# Shaping a nanobody against RraB

An aspartate flanked by methionine and valine places a negative charge amid the hydrophobic side chains of this binding site. It belongs to the target, the ribonuclease E inhibitor RraB from Duganella. The structures and effects described here come from a structural model and remain predictions that no experiment has checked.

Target sequence, possibly one domain of the protein: MFSNMRKNAPWKVDGPLLWGYFFDGQDRKKLEQLAAELNGKGYGTVGINAQQDKLVLHVEKVETHTPASLDDRDQEFYAVAERYGVFYDGMDVGPAVAPAK

Starting nanobody: QVQLAESGGGLVQPGGSLRLSCSASGGISYIRIMGWYRQAPGKQRELVASIINSLSGATNYADSVKGRFTISRDNVEKRVYLEMNNLKPEDTAVYYCNAWRRFDDYWGQGTQVTVSS

The two are predicted to dock like this:
């Protein structure tokens, strides 16, 4: 986890946050199958959206991470992306609600 | 790298309206949070309004602008807007566009809003 977010984010960075995960692919059916697997693990599907010449699956989940658990999640998602023949494009994070301050 | 460009600032009379616009560029497909901050001379920079790109689509406003300002976004064009109505002299400030992508914050250069008779 970058120190910039701890220093500068207008939300609490310790504890539950809204984590997003992104997968790129050419085959909507494979991305839908991946989304269904992830839904079973508690991820919500934000959407599968066209981006230039690819499709991007965006899933999200409110959860708590440490640096170690982020590394584990990245490795998990690289492996699941390979199983579906899609590309894991990483993560983002934000508060569960819009910042008040 | 995200680059933010603001427009729409200017001089307006009390009770008037302005619409600020901010566009994001840099080959990005997704920005988690966009928003507006402002800083008046001698004061700390403060949040004006923010919008989360999430299933909830939540917005938030400073108490001082609730009911007068509206934030909105255009996800296709990676833009955020601030409609400012019933402007007051105390709204005079430099307004900065802000975005959070991944773990980093990005800022525009700012646009001056002056509310004066």
């Amino acid at each position: 986890m970058f120190s910039n977010m701890r220093k500068n984010a207008p939300w609490k960075v310790d504890g539950p946050l809204l984590w997003g995960y992104f997968f790129d692919g050419q085959d909507r059916k494979k991305l839908e199958q991946l989304a269904a697997e992830l839904n079973g693990k508690g991820y919500g599907t934000v959407g599968i959206n066209a981006q230039q010449d690819k499709l991007v699956l965006h899933v999200e989940k409110v959860e708590t991470h440490t640096p170690a658990s982020l590394d584990d999640r990245d490795q998990e998602f690289y492996a699941v992306a390979e199983r579906y023949g899609v590309f894991y494009d990483g993560m983002d994070v934000g508060p569960a609600v819009a910042p008040a301050k | 790298q995200v680059q933010l460009a603001e427009s729409g600032g200017g001089l307006v009379q009390p009770g008037g309206s302005l619409r600020l616009s901010c566009s994001a560029s840099g080959g990005i497909s997704y920005i988690r949070i966009m928003g507006w901050y402002r800083q008046a001379p001698g004061k700390q920079r403060e949040l004006v309004a923010s919008i989360i790109n999430s299933l909830s689509g939540a917005t938030n406003y400073a108490d001082s602008v609730k009911g007068r300002f509206t934030i909105s976004r255009d996800n296709v064009e990676k833009r955020v807007y601030l409609e400012m109505n019933n402007l007051k002299p105390e709204d005079t400030a430099v307004y900065y566009c802000n975005a959070w992508r991944r773990f980093d914050d990005y800022w525009g250069q700012g646009t001056q809003v002056t509310v004066s008779s």

Residues are numbered sequentially along each chain, not by an antibody scheme, and all substitutions are in the binder.

The nanobody has three binding loops, CDR1 to CDR3. Initially, CDR1 lies across the target's strands near that aspartate, Asp92. CDR2 reaches target Val46, Glu60 and the C-terminal tail, while CDR3 spans the N-terminal helix and the Asp92 strand. Each variant is made from and compared with the current lead, the best design up to that point.

## The face of the target's strands

Problem: What does L55K, in CDR2, do to the starting design?

Solution: Predicted affinity is lower. Binder Leu55 rests against target Val46 and Glu60, whereas lysine keeps only the backbone hydrogen bond to Glu60, forming no salt bridge despite its charge. Contacts in CDR1 and CDR3 also disappear. The starting design remains the current lead.

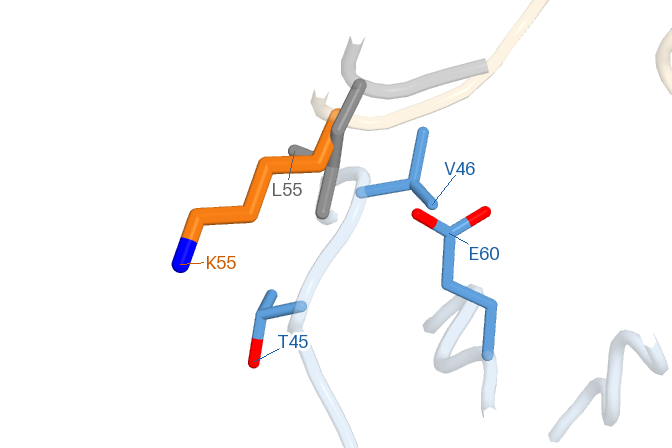
L55K beside target Thr45, Val46 and Glu60, with the old side chain gray, the new one orange and target residues blue. Dashes in these pictures mark polar contacts in a single prediction; the description keeps to bonds found in a majority of the models.

Problem: How does R32I, which removes a charge from CDR1, fare?

Solution: It is predicted to be advantageous and becomes the current lead. Binder Arg32 forms salt bridges with target Glu60 and Asp92. Isoleucine gives these up, but nestles against target Phe22, Asp92 and Val93 and hydrogen-bonds to Asp92 through its backbone. Binder Tyr30 and Arg102 also gain hydrogen bonds to that strand. Close nonpolar packing seems worth more here than charge pairing.

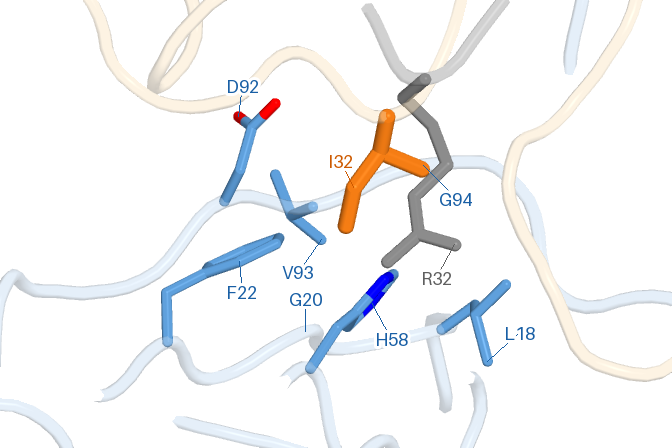
R32I among target Leu18, Phe22, Asp92 and Val93.

Problem: What happens when L55F puts an aromatic ring in CDR2?

Solution: The ring is predicted to be tolerated, with no clear gain, so leucine stays. In the current lead, binder Leu55 touches target Gly44, Thr45, Val46 and Glu60; phenylalanine retains only the backbone bond to Glu60. Since both phenylalanine and lysine lose packing, lysine's penalty may owe more to its charge.

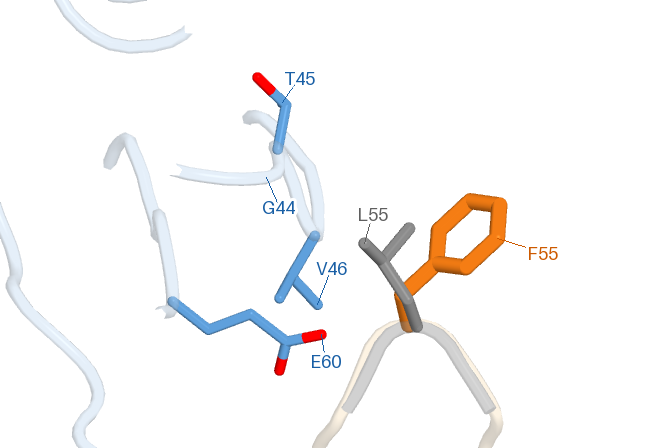
L55F beside target Gly44, Thr45, Val46 and Glu60.

Problem: What comes of pairing Y30F in CDR1 with L55I in CDR2?

Solution: Predicted affinity is higher, and both substitutions carry forward. Lacking the hydroxyl, binder Phe30 loses a hydrogen bond to the backbone of target Asp89, but stays against Phe22 and reaches Val56, suitable neighbors for a nonpolar ring. Binder Ile55 keeps leucine's contacts, and Ile52 gains one with target Val97. Neither substitution can be credited alone.

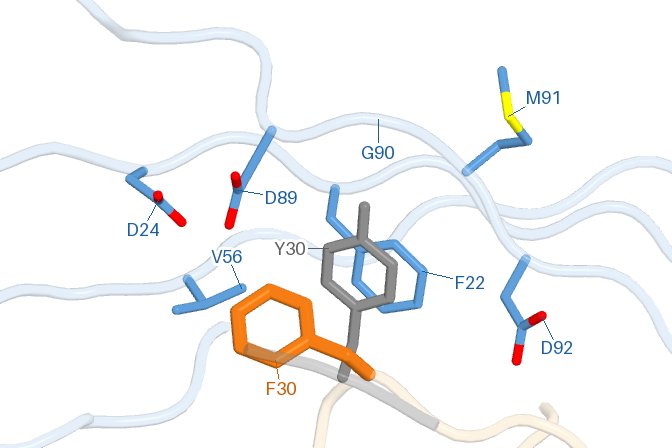
Y30F near target Phe22, Val56, Asp89 and Asp92.

## The Asp92 strand and its neighbors

Problem: How does the design respond to I32P in CDR1 with D104R in CDR3?

Solution: By the model, it is far less likely to bind, and the pair is dropped. In the current lead, binder Ile32 makes a backbone hydrogen bond to target Asp92, and binder Asp104 bonds to target Asn4. The variant cannot be placed reliably. Proline's missing amide hydrogen could be responsible, but so could the charge reversal.

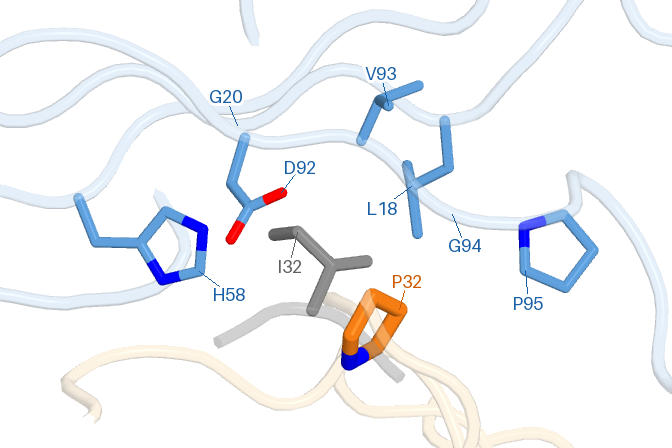
I32P with target Leu18, Asp92, Val93 and Gly94.

Problem: What follows from T59W in CDR2 together with R102K in CDR3?

Solution: The pair is expected to hurt and is not kept. Binder Arg102 hydrogen-bonds to the backbone of target Asp89 and Met91; lysine preserves only the bond from its own backbone to target Asp92. Binder Trp59 finds no lasting partner where threonine grazes target Ala98. Arginine's branched head may bridge backbone oxygens better, though this variant does not isolate that effect.

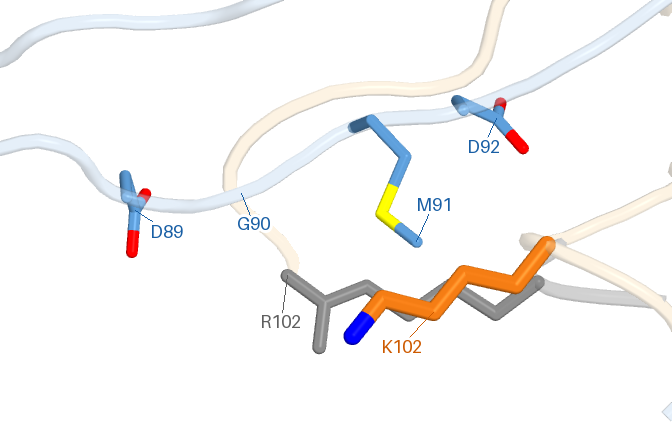
R102K along target Asp89, Gly90, Met91 and Asp92.

Problem: What if I55V in CDR2 and R101S in CDR3 shorten both side chains?

Solution: Predicted affinity is lower, so the current lead stands. Binder Val55 still meets target Val46 and Glu60 but no longer reaches Gly44 or Thr45. Binder Ser101 loses arginine's hydrogen bond to the backbone of target Met91 and only brushes Asp92. Either loss could contribute.

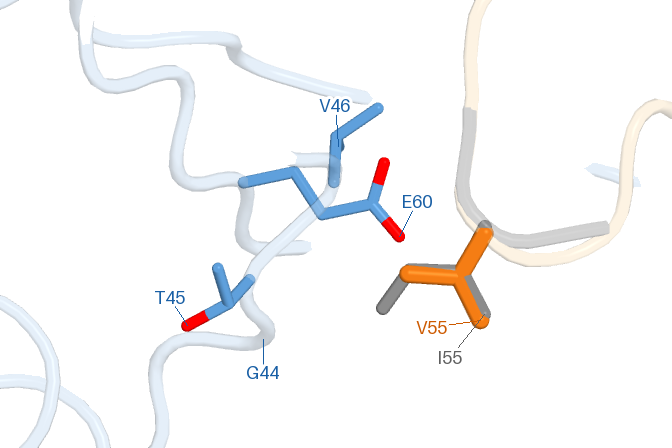
I55V against target Gly44, Thr45, Val46 and Glu60.

Problem: What is the effect of removing a CDR2 side chain with S54G?

Solution: This variant is more likely to bind, by the model, and becomes the current lead. Binder Ser54 only skims target Leu18, Val46 and Glu60, and glycine skims the last two. The contacts do not explain the gain; glycine may let the loop turn with less strain.

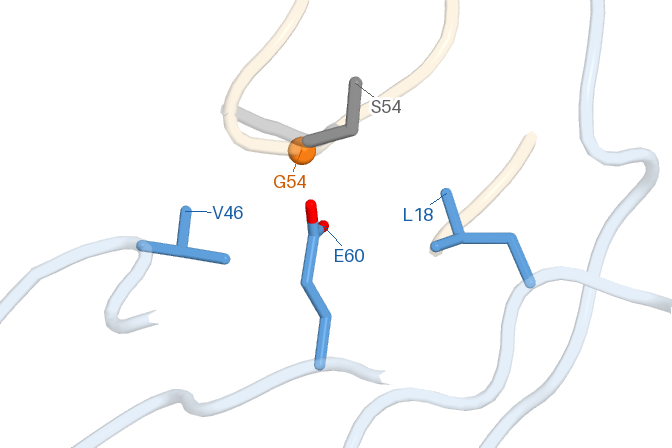
S54G near target Leu18, Val46 and Glu60.

Problem: How do I32A in CDR1 and S50T in CDR2 perform together?

Solution: They are predicted to be very damaging and are discarded. Binder Ile32 now covers target Leu18, Asp92, Val93 and Gly94, while alanine manages only contact with Val93 and a backbone bond to Asp92. Binder Thr50 meets target Pro99, where serine has no stable contact. The space alanine leaves unfilled is a plausible cause, although threonine may share the blame.

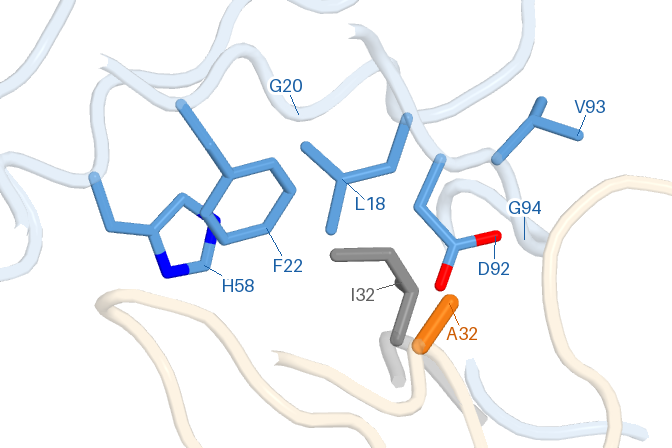
I32A among target Leu18, Asp92, Val93 and Gly94.

Problem: What does R101S do on its own in CDR3?

Solution: Predicted affinity is far lower, and arginine stays. In the current lead, binder Arg101 forms a salt bridge with target Asp92 and a hydrogen bond to the Met91 backbone. With serine, the model finds no dependable binding arrangement, suggesting that arginine helps anchor CDR3. The penalty exceeds that of the earlier pairing with I55V, perhaps because there is now a salt bridge to lose.

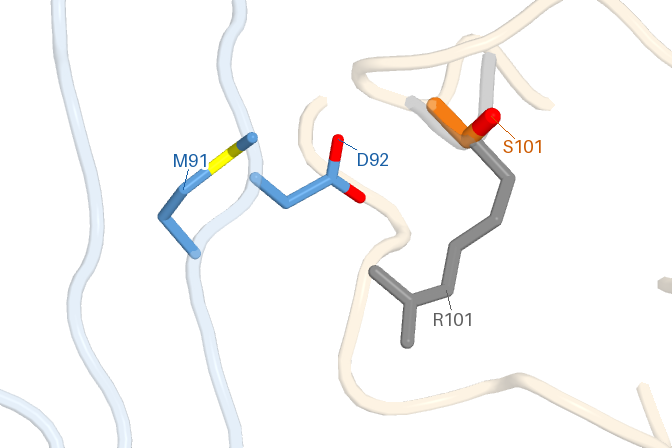
R101S, laid onto the earlier design's pose, beside target Met91 and Asp92.

Problem: How does a ring at the same position, R101F, compare with arginine?

Solution: It is expected to hurt and is set aside. Binder Phe101 leans on target Asp92 but can supply neither the salt bridge nor the hydrogen bond to Met91. Binder Arg102 also loses its bond to target Asp89. Bulk apparently cannot replace arginine's polar interactions.

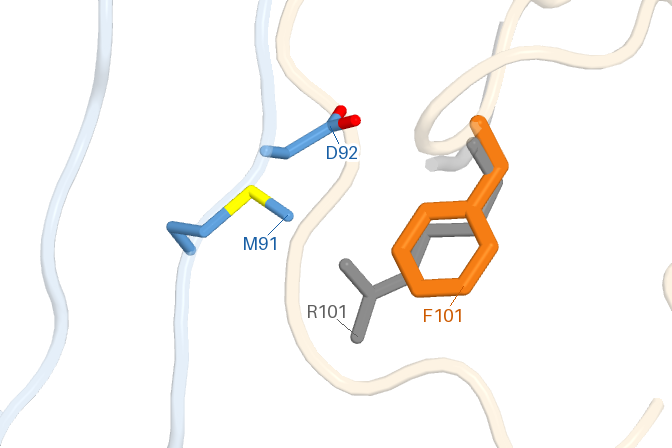
R101F beside target Met91 and Asp92.

Problem: What results when F30Y in CDR1 and I52T in CDR2 each add a hydroxyl?

Solution: The model makes this variant less likely to bind, and neither substitution is kept. Binder Tyr30 regains its hydrogen bond to the backbone of target Asp89 but leaves Val56. Binder Thr52 holds target Pro95 and loses Val97. The restored bond may not repay the lost hydrophobic contacts.

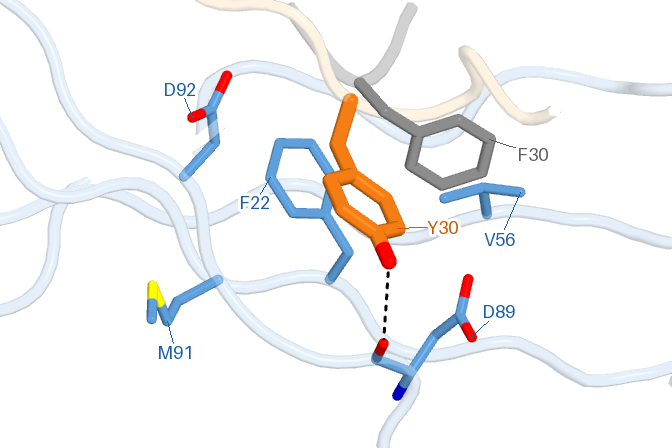
F30Y near target Phe22, Val56, Asp89 and Met91.

Problem: Where does combining I55V in CDR2 with R101F in CDR3 leave the design?

Solution: Predicted affinity is lower, leaving the current lead unchanged. Binder Val55 again falls short of target Gly44 and Thr45, and binder Phe101 again touches target Asp92 without arginine's bonds. Because R101F alone is already unfavorable, valine's share is uncertain.

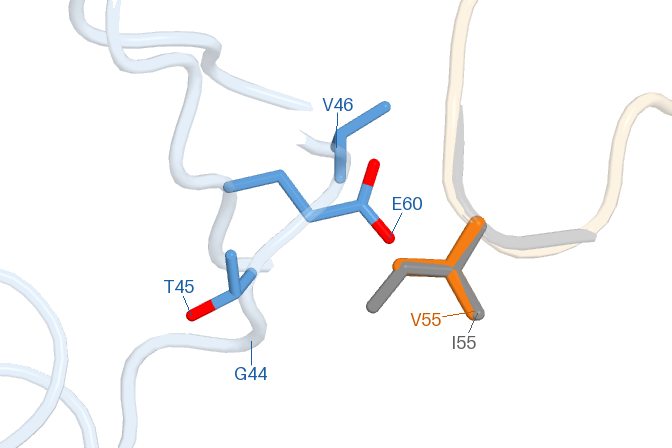
I55V with target Gly44, Thr45, Val46 and Glu60.

## The N-terminal helix and the rim of the site

Problem: What do T59L in CDR2 and F103N in CDR3 do together?

Solution: They are predicted to be severely damaging and are rejected. Binder Phe103 sits among target Met1, Phe2, Met5, Trp19, Met91 and Val93, whereas binder Thr59 has no regular partner. The variant yields no trustworthy complex. Polar asparagine probably suits that hydrophobic cluster poorly, although an effect of leucine cannot be excluded.

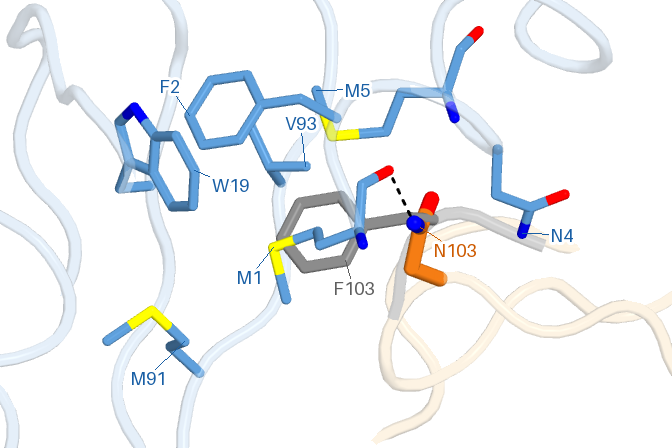
F103N among target Met1, Phe2, Met5, Trp19, Met91 and Val93.

Problem: How does N53L in CDR2 fare alongside D105S in CDR3?

Solution: Predicted affinity is much lower, so both are dropped. Binder Asn53 lightly touches target Val46, His58 and Glu60, and leucine loses the touch on Glu60. Binder Ser105 gives up aspartate's faint contact with target Asn4. These small changes hardly explain the outcome, but packing also rearranges in all three loops, so the original residues may support loop shape.

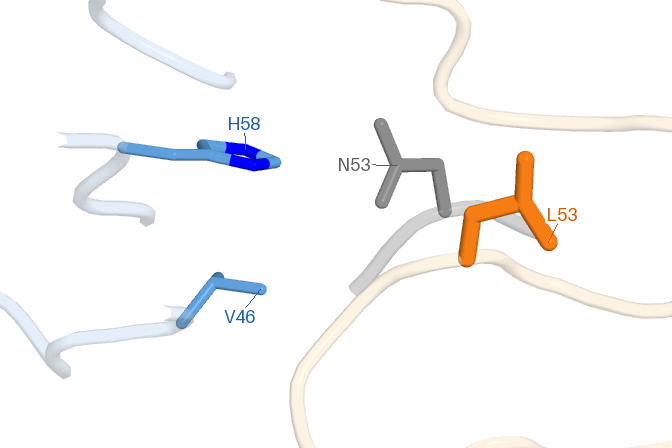
N53L near target Val46 and His58.

Problem: What is the outcome of I31T in CDR1 plus T59N in CDR2?

Solution: This pair is expected to hurt greatly and goes no further. Binder residue 31 grazes target Asp92 either way, and binder Asn59 gains only a glancing contact with target Ala98. Elsewhere, binder Ile52 and Arg102 lose hold of target Val97 and Asp89, respectively. The substituted residues' own contacts leave the drop unexplained.

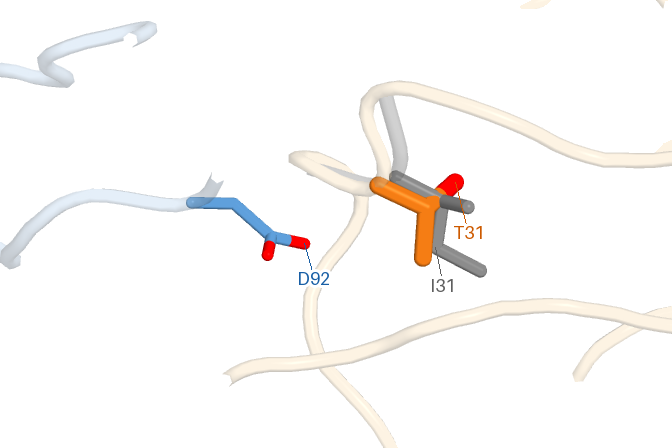
I31T beside target Asp92.

Problem: What changes with I31F in CDR1 and S50D in CDR2?

Solution: By the model, binding is much less likely, and the current lead holds. Binder Phe31 loses isoleucine's light touch on target Asp92, and binder residue 50 has no consistent contact before or after. The nanobody nevertheless shifts, losing contacts with target Met91, Gly94 and Pro95. The added bulk or charge may disturb the binder's own structure.

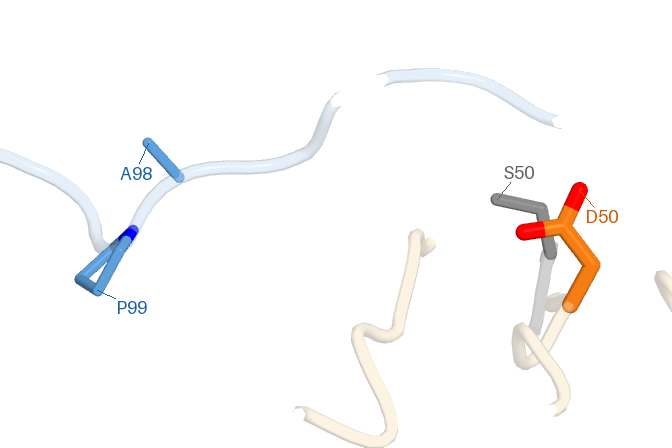
S50D near target Ala98 and Pro99.

Problem: What do the adjacent CDR3 substitutions F103V and D104Q bring?

Solution: Together they are expected to help, and the variant becomes the current lead. Binder Val103 touches less of the hydrophobic cluster than phenylalanine, but retains target Phe2 and Met5 and the backbone bond to Asn4. Binder Gln104 merely brushes target Asn4, to which aspartate hydrogen-bonds. With contacts lost elsewhere too, the gain has no evident explanation in the contacts, and neither substitution is tested alone.

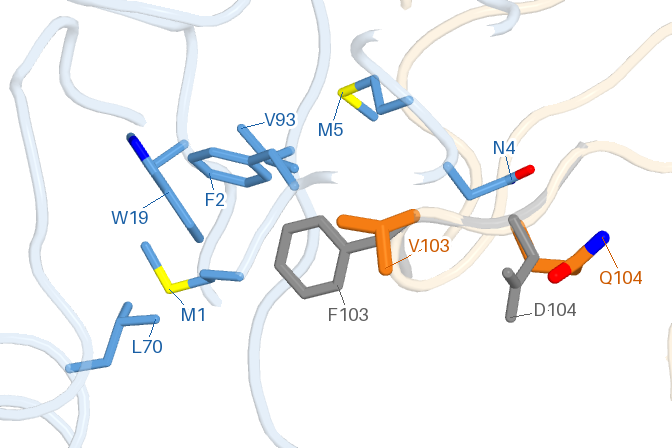
F103V and D104Q with target Phe2, Asn4, Met5 and Trp19.

## The whole interface

The best design overall carries Y30F, R32I, S54G, L55I, F103V and D104Q. Its predicted affinity is far higher than the starting design's, and its interface is modelled with confidence.

Final nanobody: QVQLAESGGGLVQPGGSLRLSCSASGGISFIIIMGWYRQAPGKQRELVASIINGISGATNYADSVKGRFTISRDNVEKRVYLEMNNLKPEDTAVYYCNAWRRVQDYWGQGTQVTVSS

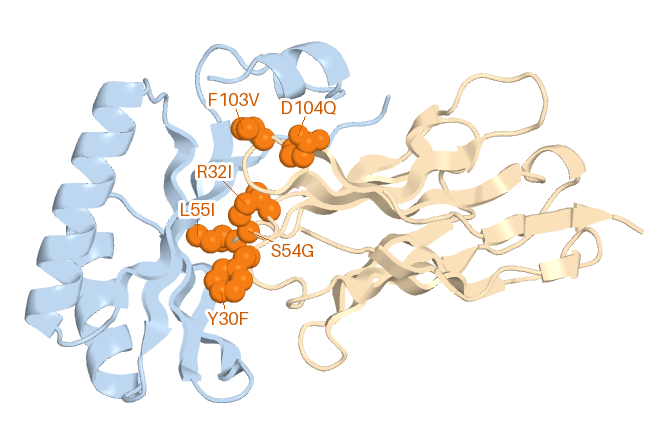
The final complex, with the target pale blue, the binder pale orange and side chains that differ from the start as orange spheres.

The clearest preferences surround target Asp92. The predictions favor isoleucine at binder position 32 to pack over that strand, and arginine at 101 to pair with the aspartate. They also favor glycine at 54 and an uncharged, hydrophobic side chain at 55, whose backbone bonds to target Glu60. Each of these preferences has support from a single substitution.

Paired substitutions point, less firmly, to binder Phe30 against target Phe22 and Val56, binder Arg102 along the target backbone, and a nonpolar residue at binder position 103 beside target Phe2 and Met5, with Val103 and Gln104 the best combination tried. Binder Ile33 and Trp100 contact target Trp11, while binder Leu47, Ser50, Ile52 and Asn60 hold the target's tail, though none of these is varied alone.

The predictions argue against arginine at binder position 32, lysine at 55, and serine or phenylalanine at 101. Proline or alanine at 32 and asparagine at 103 appear only in strongly disfavored pairs. So do the substitutions at 31, 50, 53 and 105, a caution that a binder residue with little target contact is not necessarily free to change.